# Side-chain replacements in a nanobody against acylphosphatase

The target is acylphosphatase from Bacillaceae: MKYVRIHVRGRVQGVGFRFFTQQLAMEHHVFGWVRNEDDGSVLIEATADDQDMKNFITQIKQGPSRFAKVQEADVTKLKGDPGFTSFGIKG

The starting nanobody, numbered sequentially rather than by an antibody scheme: EVQLVESGGGLVQAGGSLRLSCAASGFTFSSAFMYWYRQAPGKEREWVAAIGPEDITRYADSVKGRFTISRDNSKNTVYLQMNSLKPEDTAVYYCNVDYAGPGGRGYDYWGQGTQVTVSS

Backbone model:
Amino acid sequence: MKYVRIHVRGRVQGVGFRFFTQQLAMEHHVFGWVRNEDDGSVLIEATADDQDMKNFITQIKQGPSRFAKVQEADVTKLKGDPGFTSFGIKG
Amino acid sequence: EVQLVESGGGLVQAGGSLRLSCAASGFTFSSAFMYWYRQAPGKEREWVAAIGPEDITRYADSVKGRFTISRDNSKNTVYLQMNSLKPEDTAVYYCNVDYAGPGGRGYDYWGQGTQVTVSS
Repeated sequence: MKYVRIHVRGRVQGVGFRFFTQQLAMEHHVFGWVRNEDDGSVLIEATADDQDMKNFITQIKQGPSRFAKVQEADVTKLKGDPGFTSFGIKG
Repeated sequence: EVQLVESGGGLVQAGGSLRLSCAASGFTFSSAFMYWYRQAPGKEREWVAAIGPEDITRYADSVKGRFTISRDNSKNTVYLQMNSLKPEDTAVYYCNVDYAGPGGRGYDYWGQGTQVTVSS
């Protein structure tokens, strides 16, 4: 099990990023949440098995919405188990 | 100027139903991603439901099967039909839009909320 924070910058708000990230998370068995940040970026916290996490991060970097343009995606490993059982869209 | 105005909240007994409305203006409604959130006293605001431009919907596990999000593009209005209400659904319900304005800049706009109270 991996627990990560992903901070995504680029043209990522107003383009359905949060919506399609939730869809992608369900497809890859990823739990956690995605949130818009005040500075125009998107923040994700996620837990998944190693391969599912790798696939998820790859897809996030490519942009989960066809209207999104990801310029940066900073991935940070986190410790502990946050206990996520679903993937939510935070506001 | 983007505006979101929630209405339809009230007091209802457990097992009852309410329909919330969110009237929207100031953006291209049919292409927007719209969301409902709720916040109970002393709790974090939590996501309830989402609807995209093609009317594809998403729900939090706690409301799936009981709540239905929908929209009417002719009225620029998003709805939340809440059935089988429980006391734990008591909260202020907020409407939210994730909309790209001129120049591709994203905007995150919120309504003022409408109170839903479910009595036992």

All structures and binding outcomes here are computed predictions, and none has been measured.

## Step 1: D98Y and D108N

Q: Do D98Y and D108N, both in CDR3, affect predicted binding?

A: They seem to: it weakens greatly. Binder Asp98 forms a salt bridge with target Arg18 and hydrogen bonds to target Asn36 and the Gly14 backbone, while Asp108 only grazes the target. The variant cannot be placed reliably, perhaps because two negative charges near Arg18 disappear. The starting sequence remains the working design.

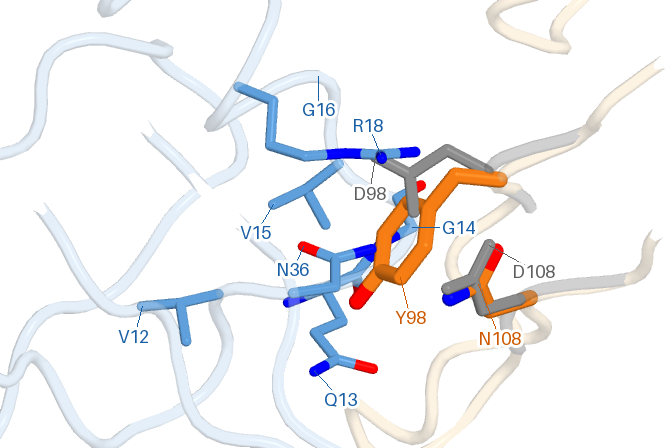
D98Y and D108N on the earlier pose near target Gly14, Arg18 and Asn36, with old side chains gray, new ones orange and target residues blue. These views use one predicted model apiece and draw its polar contacts as dashes; the text counts only contacts that most of the models share.

## Step 2: F33R and G104D

Q: Would the F33R, G104D variant bind more weakly than the working design, or more strongly?

A: Far more weakly, by prediction. In CDR1, Phe33 rests against target Val15, Gly16, Phe19 and Phe20; in CDR3, Gly104 just brushes target Arg11. No dependable pose emerges. Arginine plausibly suits that nonpolar patch poorly, though either replacement could be responsible.

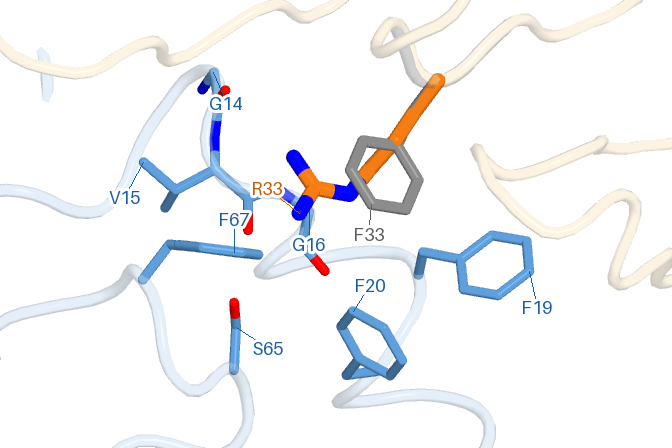
F33R on the earlier pose, beside target Val15, Phe19 and Phe20.

## Step 3: N96L and G106D

Q: Claim: the N96L, G106D variant and the working design bind about equally. True or false?

A: False; the variant is predicted to bind worse. In CDR3, Asn96 hydrogen bonds to target Arg18, which a leucine side chain cannot do, and Gly106 skims target Gln13 and Gly14, where aspartate may not fit. The variant's placement is uncertain, so both explanations are tentative.

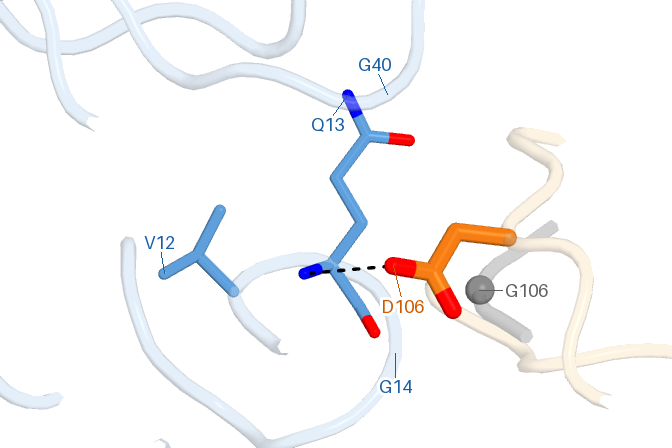
G106D near target Gln13 and Gly14.

## Step 4: F33L and Y35E

Q: Is modelled binding worse or better with F33L and Y35E in CDR1?

A: Much worse. Binder Phe33 covers the target's nonpolar patch, and binder Tyr35 lies against target Arg18 and Ile89. The variant finds no convincing pose, possibly because losing both rings removes too much packing surface.

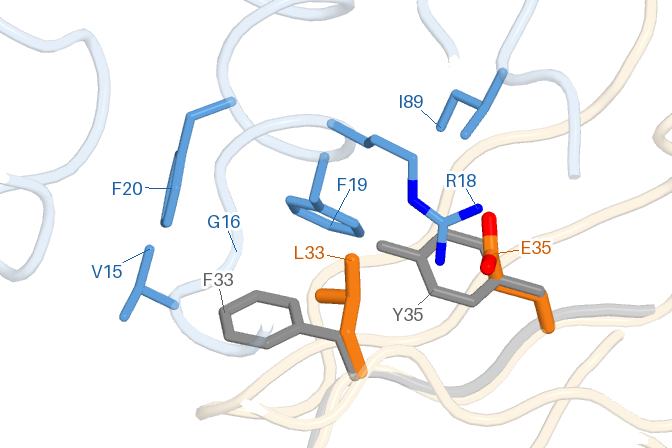
F33L and Y35E on the earlier pose, near target Arg18, Phe19 and Ile89.

## Step 5: I56F and D98F

Q: What is the expected binding outcome of I56F and D98F?

A: Probably greatly diminished binding. Ile56 in CDR2 touches target Phe19, and binder Asp98 pairs with target Arg18. The new contacts cannot be assigned with confidence, but phenylalanine at 98 could supply neither aspartate's charge nor its side-chain hydrogen bonds.

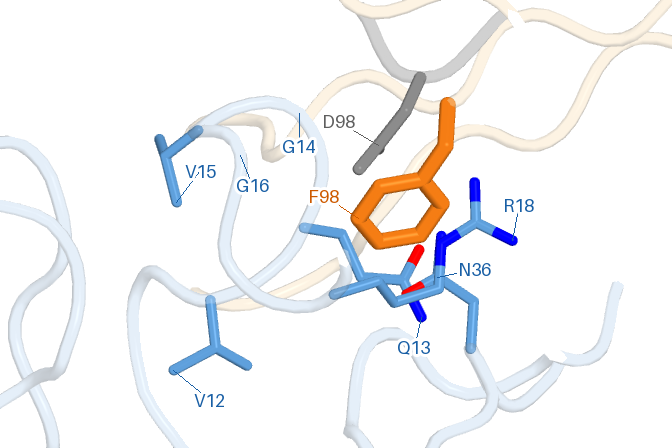
D98F on the earlier pose, facing target Gly14, Arg18 and Asn36.

## Step 6: R58N and D98F

Q: Do R58N and D98F affect computed binding?

A: They seem to: it falls sharply. Arg58 in CDR2 leans on target Phe19 and hydrogen bonds to target Gln22 and Gln23, a reach asparagine may lack. Again there is no reliable pose. Three losses now share the removal of binder Asp98, suggesting that it matters, although none isolates it.

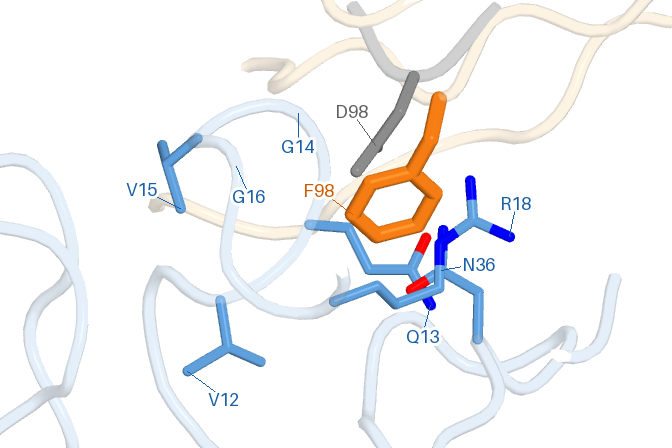
D98F on the earlier pose, beside target Gly14, Gly16 and Arg18.

## Step 7: F33M

Q: Would the F33M variant bind more weakly than the working design, or more strongly?

A: More strongly, by prediction. Binder Met33 keeps target Phe19 and Phe20 but leaves Val15 and Gly16, and the pose shifts. Binder Tyr35 trades target Arg18 and Ile89 for Phe19, which framework Trp47 also reaches. Binder Pro53 meets target Phe67, while framework Tyr37 loses its hydrogen bond to the target Ile89 backbone.

A flexible, nonpolar methionine may let the binder settle around the target's rings. F33M enters the working design.

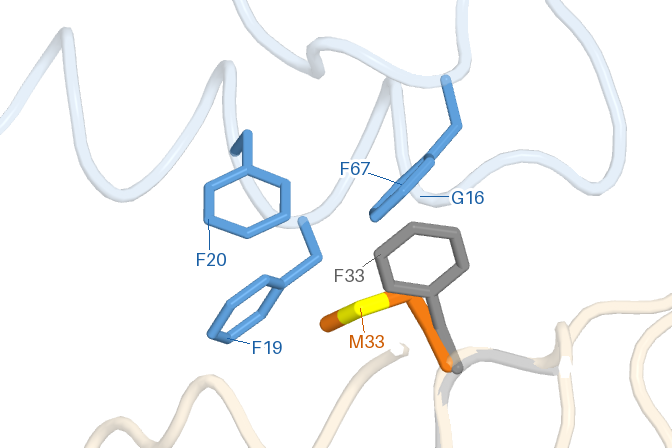
F33M near target Phe19, Phe20 and Phe67, with the old binder laid onto the new pose.

## Step 8: Y35D and R58K

Q: Claim: Y35D with R58K leaves binding about the same. True or false?

A: False; predicted binding is far worse. Binder Tyr35 and Arg58 both contact target Phe19 in the working design, whereas the variant has no trustworthy placement. Lysine preserves the positive charge, but a short, charged aspartate seems a poor partner for a phenyl ring. Their effects are not separated.

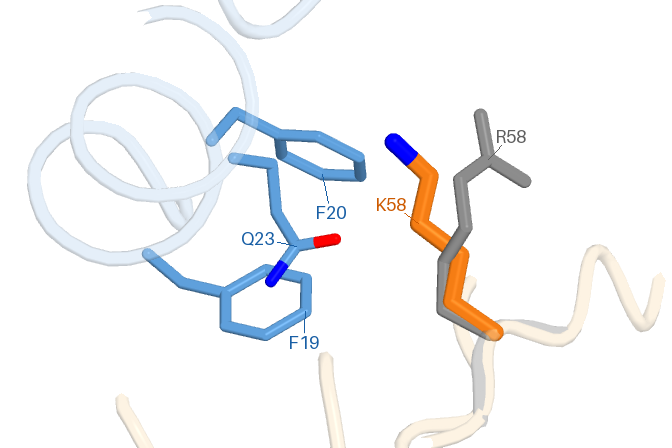
R58K on the earlier pose, near target Phe19, Phe20 and Gln23.

## Step 9: F29V and R58Y

Q: Is predicted binding worse or better with F29V and R58Y?

A: Better. Binder Tyr58 lies against target Phe20, where arginine touched Phe19, and binder Asp98 gains a hydrogen bond to the target Gly16 backbone. CDR1 position 29 makes no lasting contact before or after. Aromatic packing is a plausible cause, though F29V could act indirectly. Both replacements are carried forward.

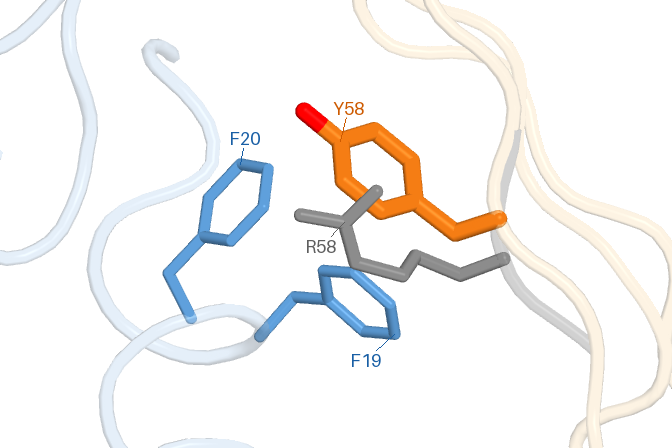
R58Y beside target Phe19 and Phe20.

## Step 10: E54D and I56N

Q: What is the expected binding outcome of E54D and I56N in CDR2?

A: Probably improved binding. Binder Glu54 has no consistent partner, but Asp54 forms a salt bridge with target Arg66 and touches Phe67. Binder position 56 gives up its contact with Arg66, and binder Tyr58 adds target Phe19. The shorter acid may place its charge better, or Asn56 may make room. Both join the working design.

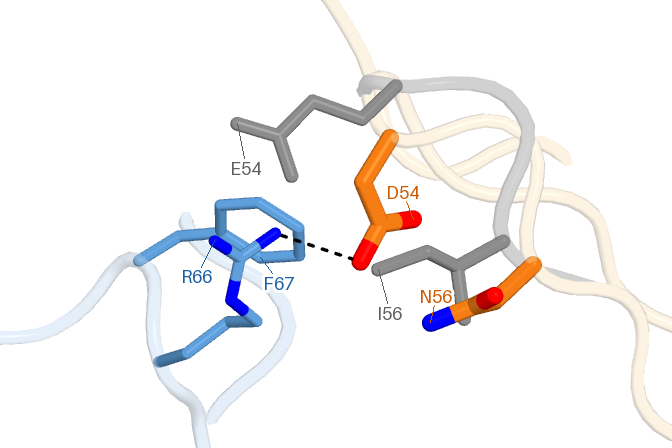
E54D and I56N beside target Arg66 and Phe67.

## Step 11: Y35S and G106R

Q: Do Y35S and G106R affect modelled binding?

A: They seem to: it weakens greatly. Binder Ser35 hardly reaches target Phe19, and binder Arg106 swaps glycine's backbone hydrogen bond to target Gln13 for bonds to the Glu37 and Asp38 backbones. The pose shifts, adding some contacts but parting binder Met33, Pro53 and Asp98 from target Phe20, Phe67 and Gly16, respectively. The gains apparently do not repay the losses.

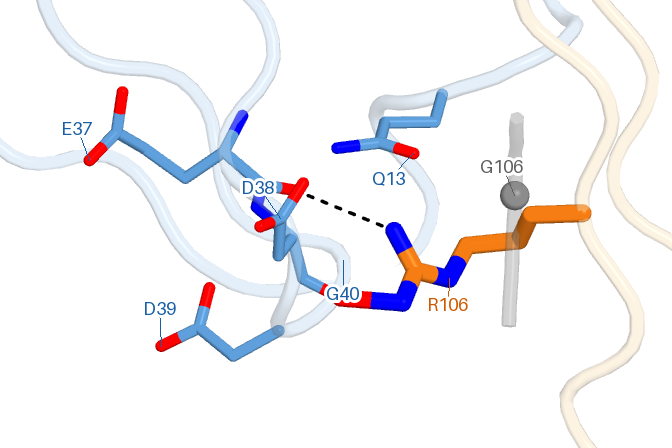
G106R near target Gln13, Glu37 and Asp38, with the old binder laid onto the new pose.

## Step 12: P53L

Q: Would the P53L variant bind more weakly than the working design, or more strongly?

A: More weakly, by prediction. Leucine still contacts target Phe67, but binder Asp98 loses its hydrogen bond to the target Gly14 backbone. Proline's rigid ring may hold CDR2 in a shape that helps seat the rest of the binder.

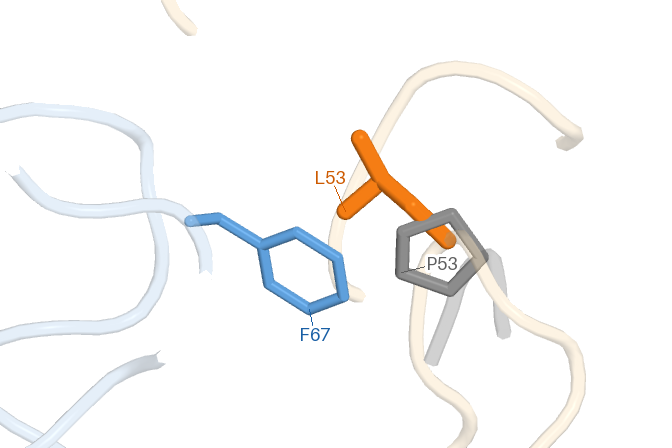
P53L beside target Phe67.

## Step 13: P53R and Y58G

Q: Claim: the P53R, Y58G variant and the working design bind about equally. True or false?

A: False; computed binding is much worse. Binder Pro53 and Tyr58 together cover target Phe67, Phe19 and Phe20. Putting a charge at one and removing the side chain at the other probably undoes that packing, and no credible pose remains.

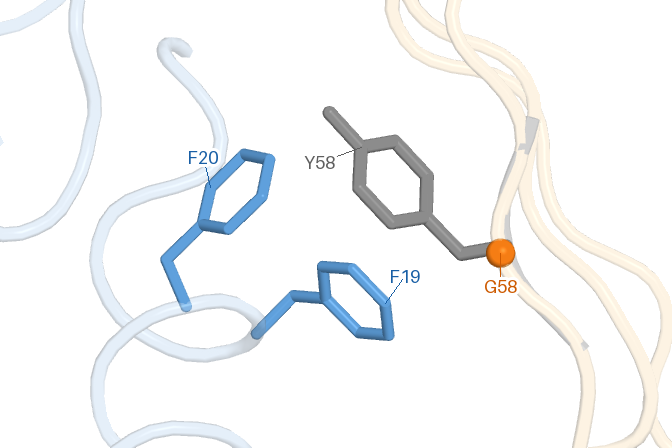
Y58G on the earlier pose, near target Phe19 and Phe20.

## Step 14: A100H

Q: Is predicted binding worse or better with A100H in CDR3?

A: Neither; it is about unchanged. Alanine touches only target Gly14. Histidine adds packing against target Arg11 and Val15, with hydrogen bonds to Arg11 and the Gln13 backbone. The cost of stripping water from polar groups may cancel these gains. The working design keeps Ala100.

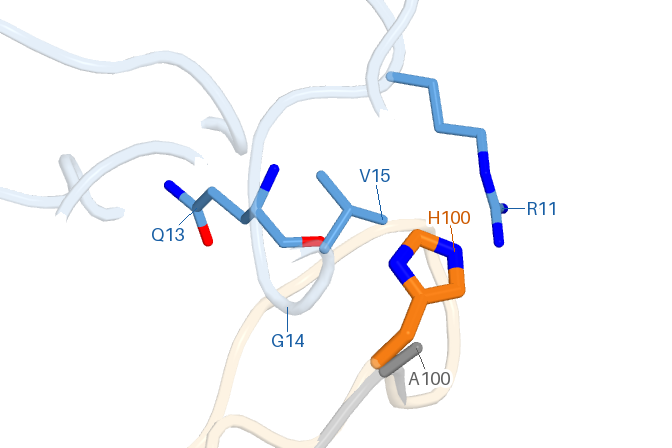
A100H among target Arg11, Gln13, Gly14 and Val15.

## Step 15: P53I and D54G

Q: What is the expected binding outcome of P53I and D54G?

A: Probably greatly diminished binding. Binder Ile53 retains contact with target Phe67, but Gly54 loses both that ring and the salt bridge to target Arg66. Removing a proline while adding a glycine may also loosen CDR2.

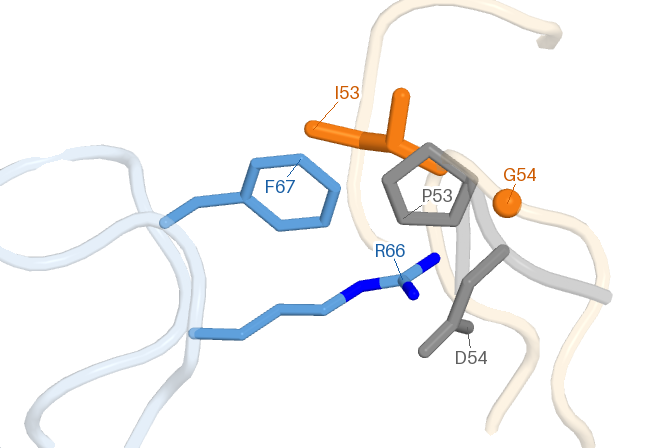
P53I and D54G beside target Arg66 and Phe67.

## Step 16: Y35F and A50P

Q: Do Y35F and A50P affect predicted binding?

A: They seem to: it weakens. Both binder positions still touch target Phe19, but binder Met33 moves off it and gains target Val15. The missing hydroxyl or the new proline in CDR2 could disturb the fit; the contacts do not say which.

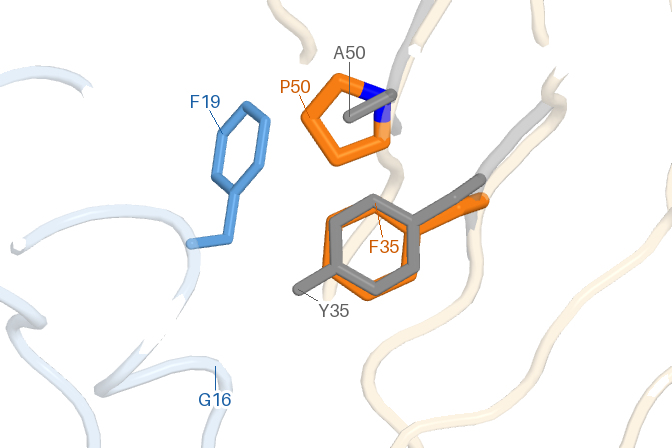
Y35F and A50P near target Gly16 and Phe19.

## Step 17: M33F and Y58R

Q: Would the M33F, Y58R variant bind more weakly than the working design, or more strongly?

A: More weakly, as modelled. Both replacements restore starting residues. Binder Phe33 gains target Val15 and Gly16 but loses Phe19, while binder Arg58 touches the same two rings as tyrosine. This agrees with steps 7 and 9, and suggests that fit matters more than touching extra residues.

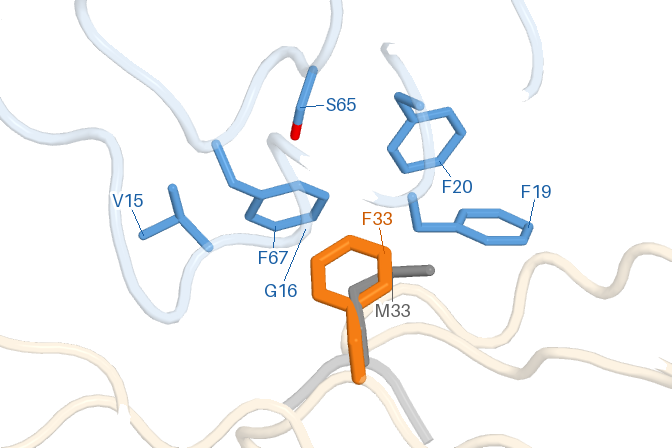
M33F among target Val15, Phe19, Phe20 and Phe67.

## Step 18: Y58F and G106A

Q: Claim: Y58F with G106A leaves binding about the same. True or false?

A: False; predicted binding is far worse. Binder Phe58 keeps target Phe19 and Phe20, and binder Ala106 keeps the backbone bond to target Gln13, adding packing there. However, binder Asp98 and Ala100 stop packing against target Gly14, and Asp98 loses its bond to target Gly16. The added methyl may displace CDR3, though the lost hydroxyl could also matter.

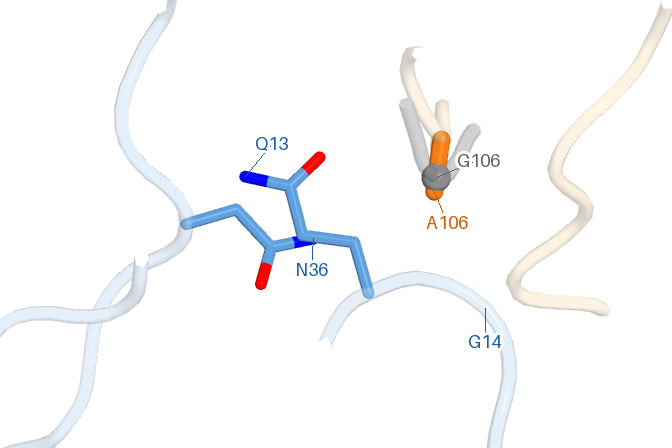
G106A near target Gln13, Gly14 and Asn36.

## Step 19: R105T

Q: Is computed binding worse or better with R105T in CDR3?

A: Much worse. Binder Arg105 holds target Asp38 through a salt bridge, packing and a hydrogen bond to its backbone. Short, neutral threonine only grazes that loop, and binder Ala100 loses target Gly14. As the sole replacement, it suggests that arginine's charge and reach are important.

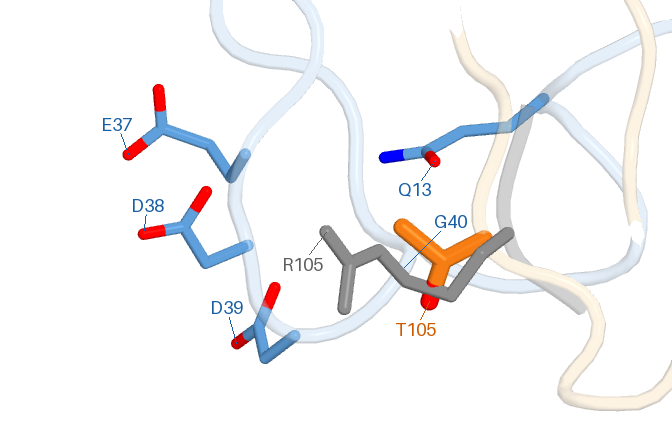
R105T near target Gln13, Asp38 and Gly40.

## The resulting design

The overall best is the working design from step 10, with F29V, F33M, E54D, I56N and R58Y. It has a confidently modelled interface and is predicted to bind far better than the start.

Its sequence: EVQLVESGGGLVQAGGSLRLSCAASGFTVSSAMMYWYRQAPGKEREWVAAIGPDDNTYYADSVKGRFTISRDNSKNTVYLQMNSLKPEDTAVYYCNVDYAGPGGRGYDYWGQGTQVTVSS

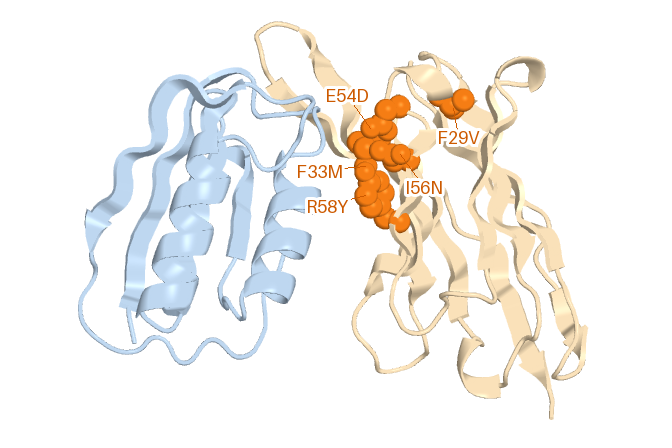
The whole final complex, with the target pale blue, the binder pale orange and side chains that differ from the start as orange spheres.

## What this target wants from a binder

The predictions favor nonpolar and aromatic cover for target Phe19, Phe20 and Phe67, supplied by binder Met33, Tyr35, Trp47, Ala50, Pro53 and Tyr58. Single replacements support flexible methionine over phenylalanine at 33 and proline over leucine at 53.

Around that patch they favor complementary charges: binder Asp54 with target Arg66, binder Asp98 and Asp108 with target Arg18, and binder Arg105 with target Asp38. Binder Asp98 and Gly106 also hydrogen bond to the target loop running from Gln13 to Gly16, where binder position 100 accepts alanine or histidine about equally.

They disfavor trading Arg105 for a short neutral residue. On the less direct evidence of paired replacements, they also disfavor aromatic residues at 98, arginine at 33 or 53, small or acidic residues at 35, glycine at 54 or 58, and side chains at 106. Even conservative changes such as Y35F and Y58F appear only in variants with weaker predicted binding.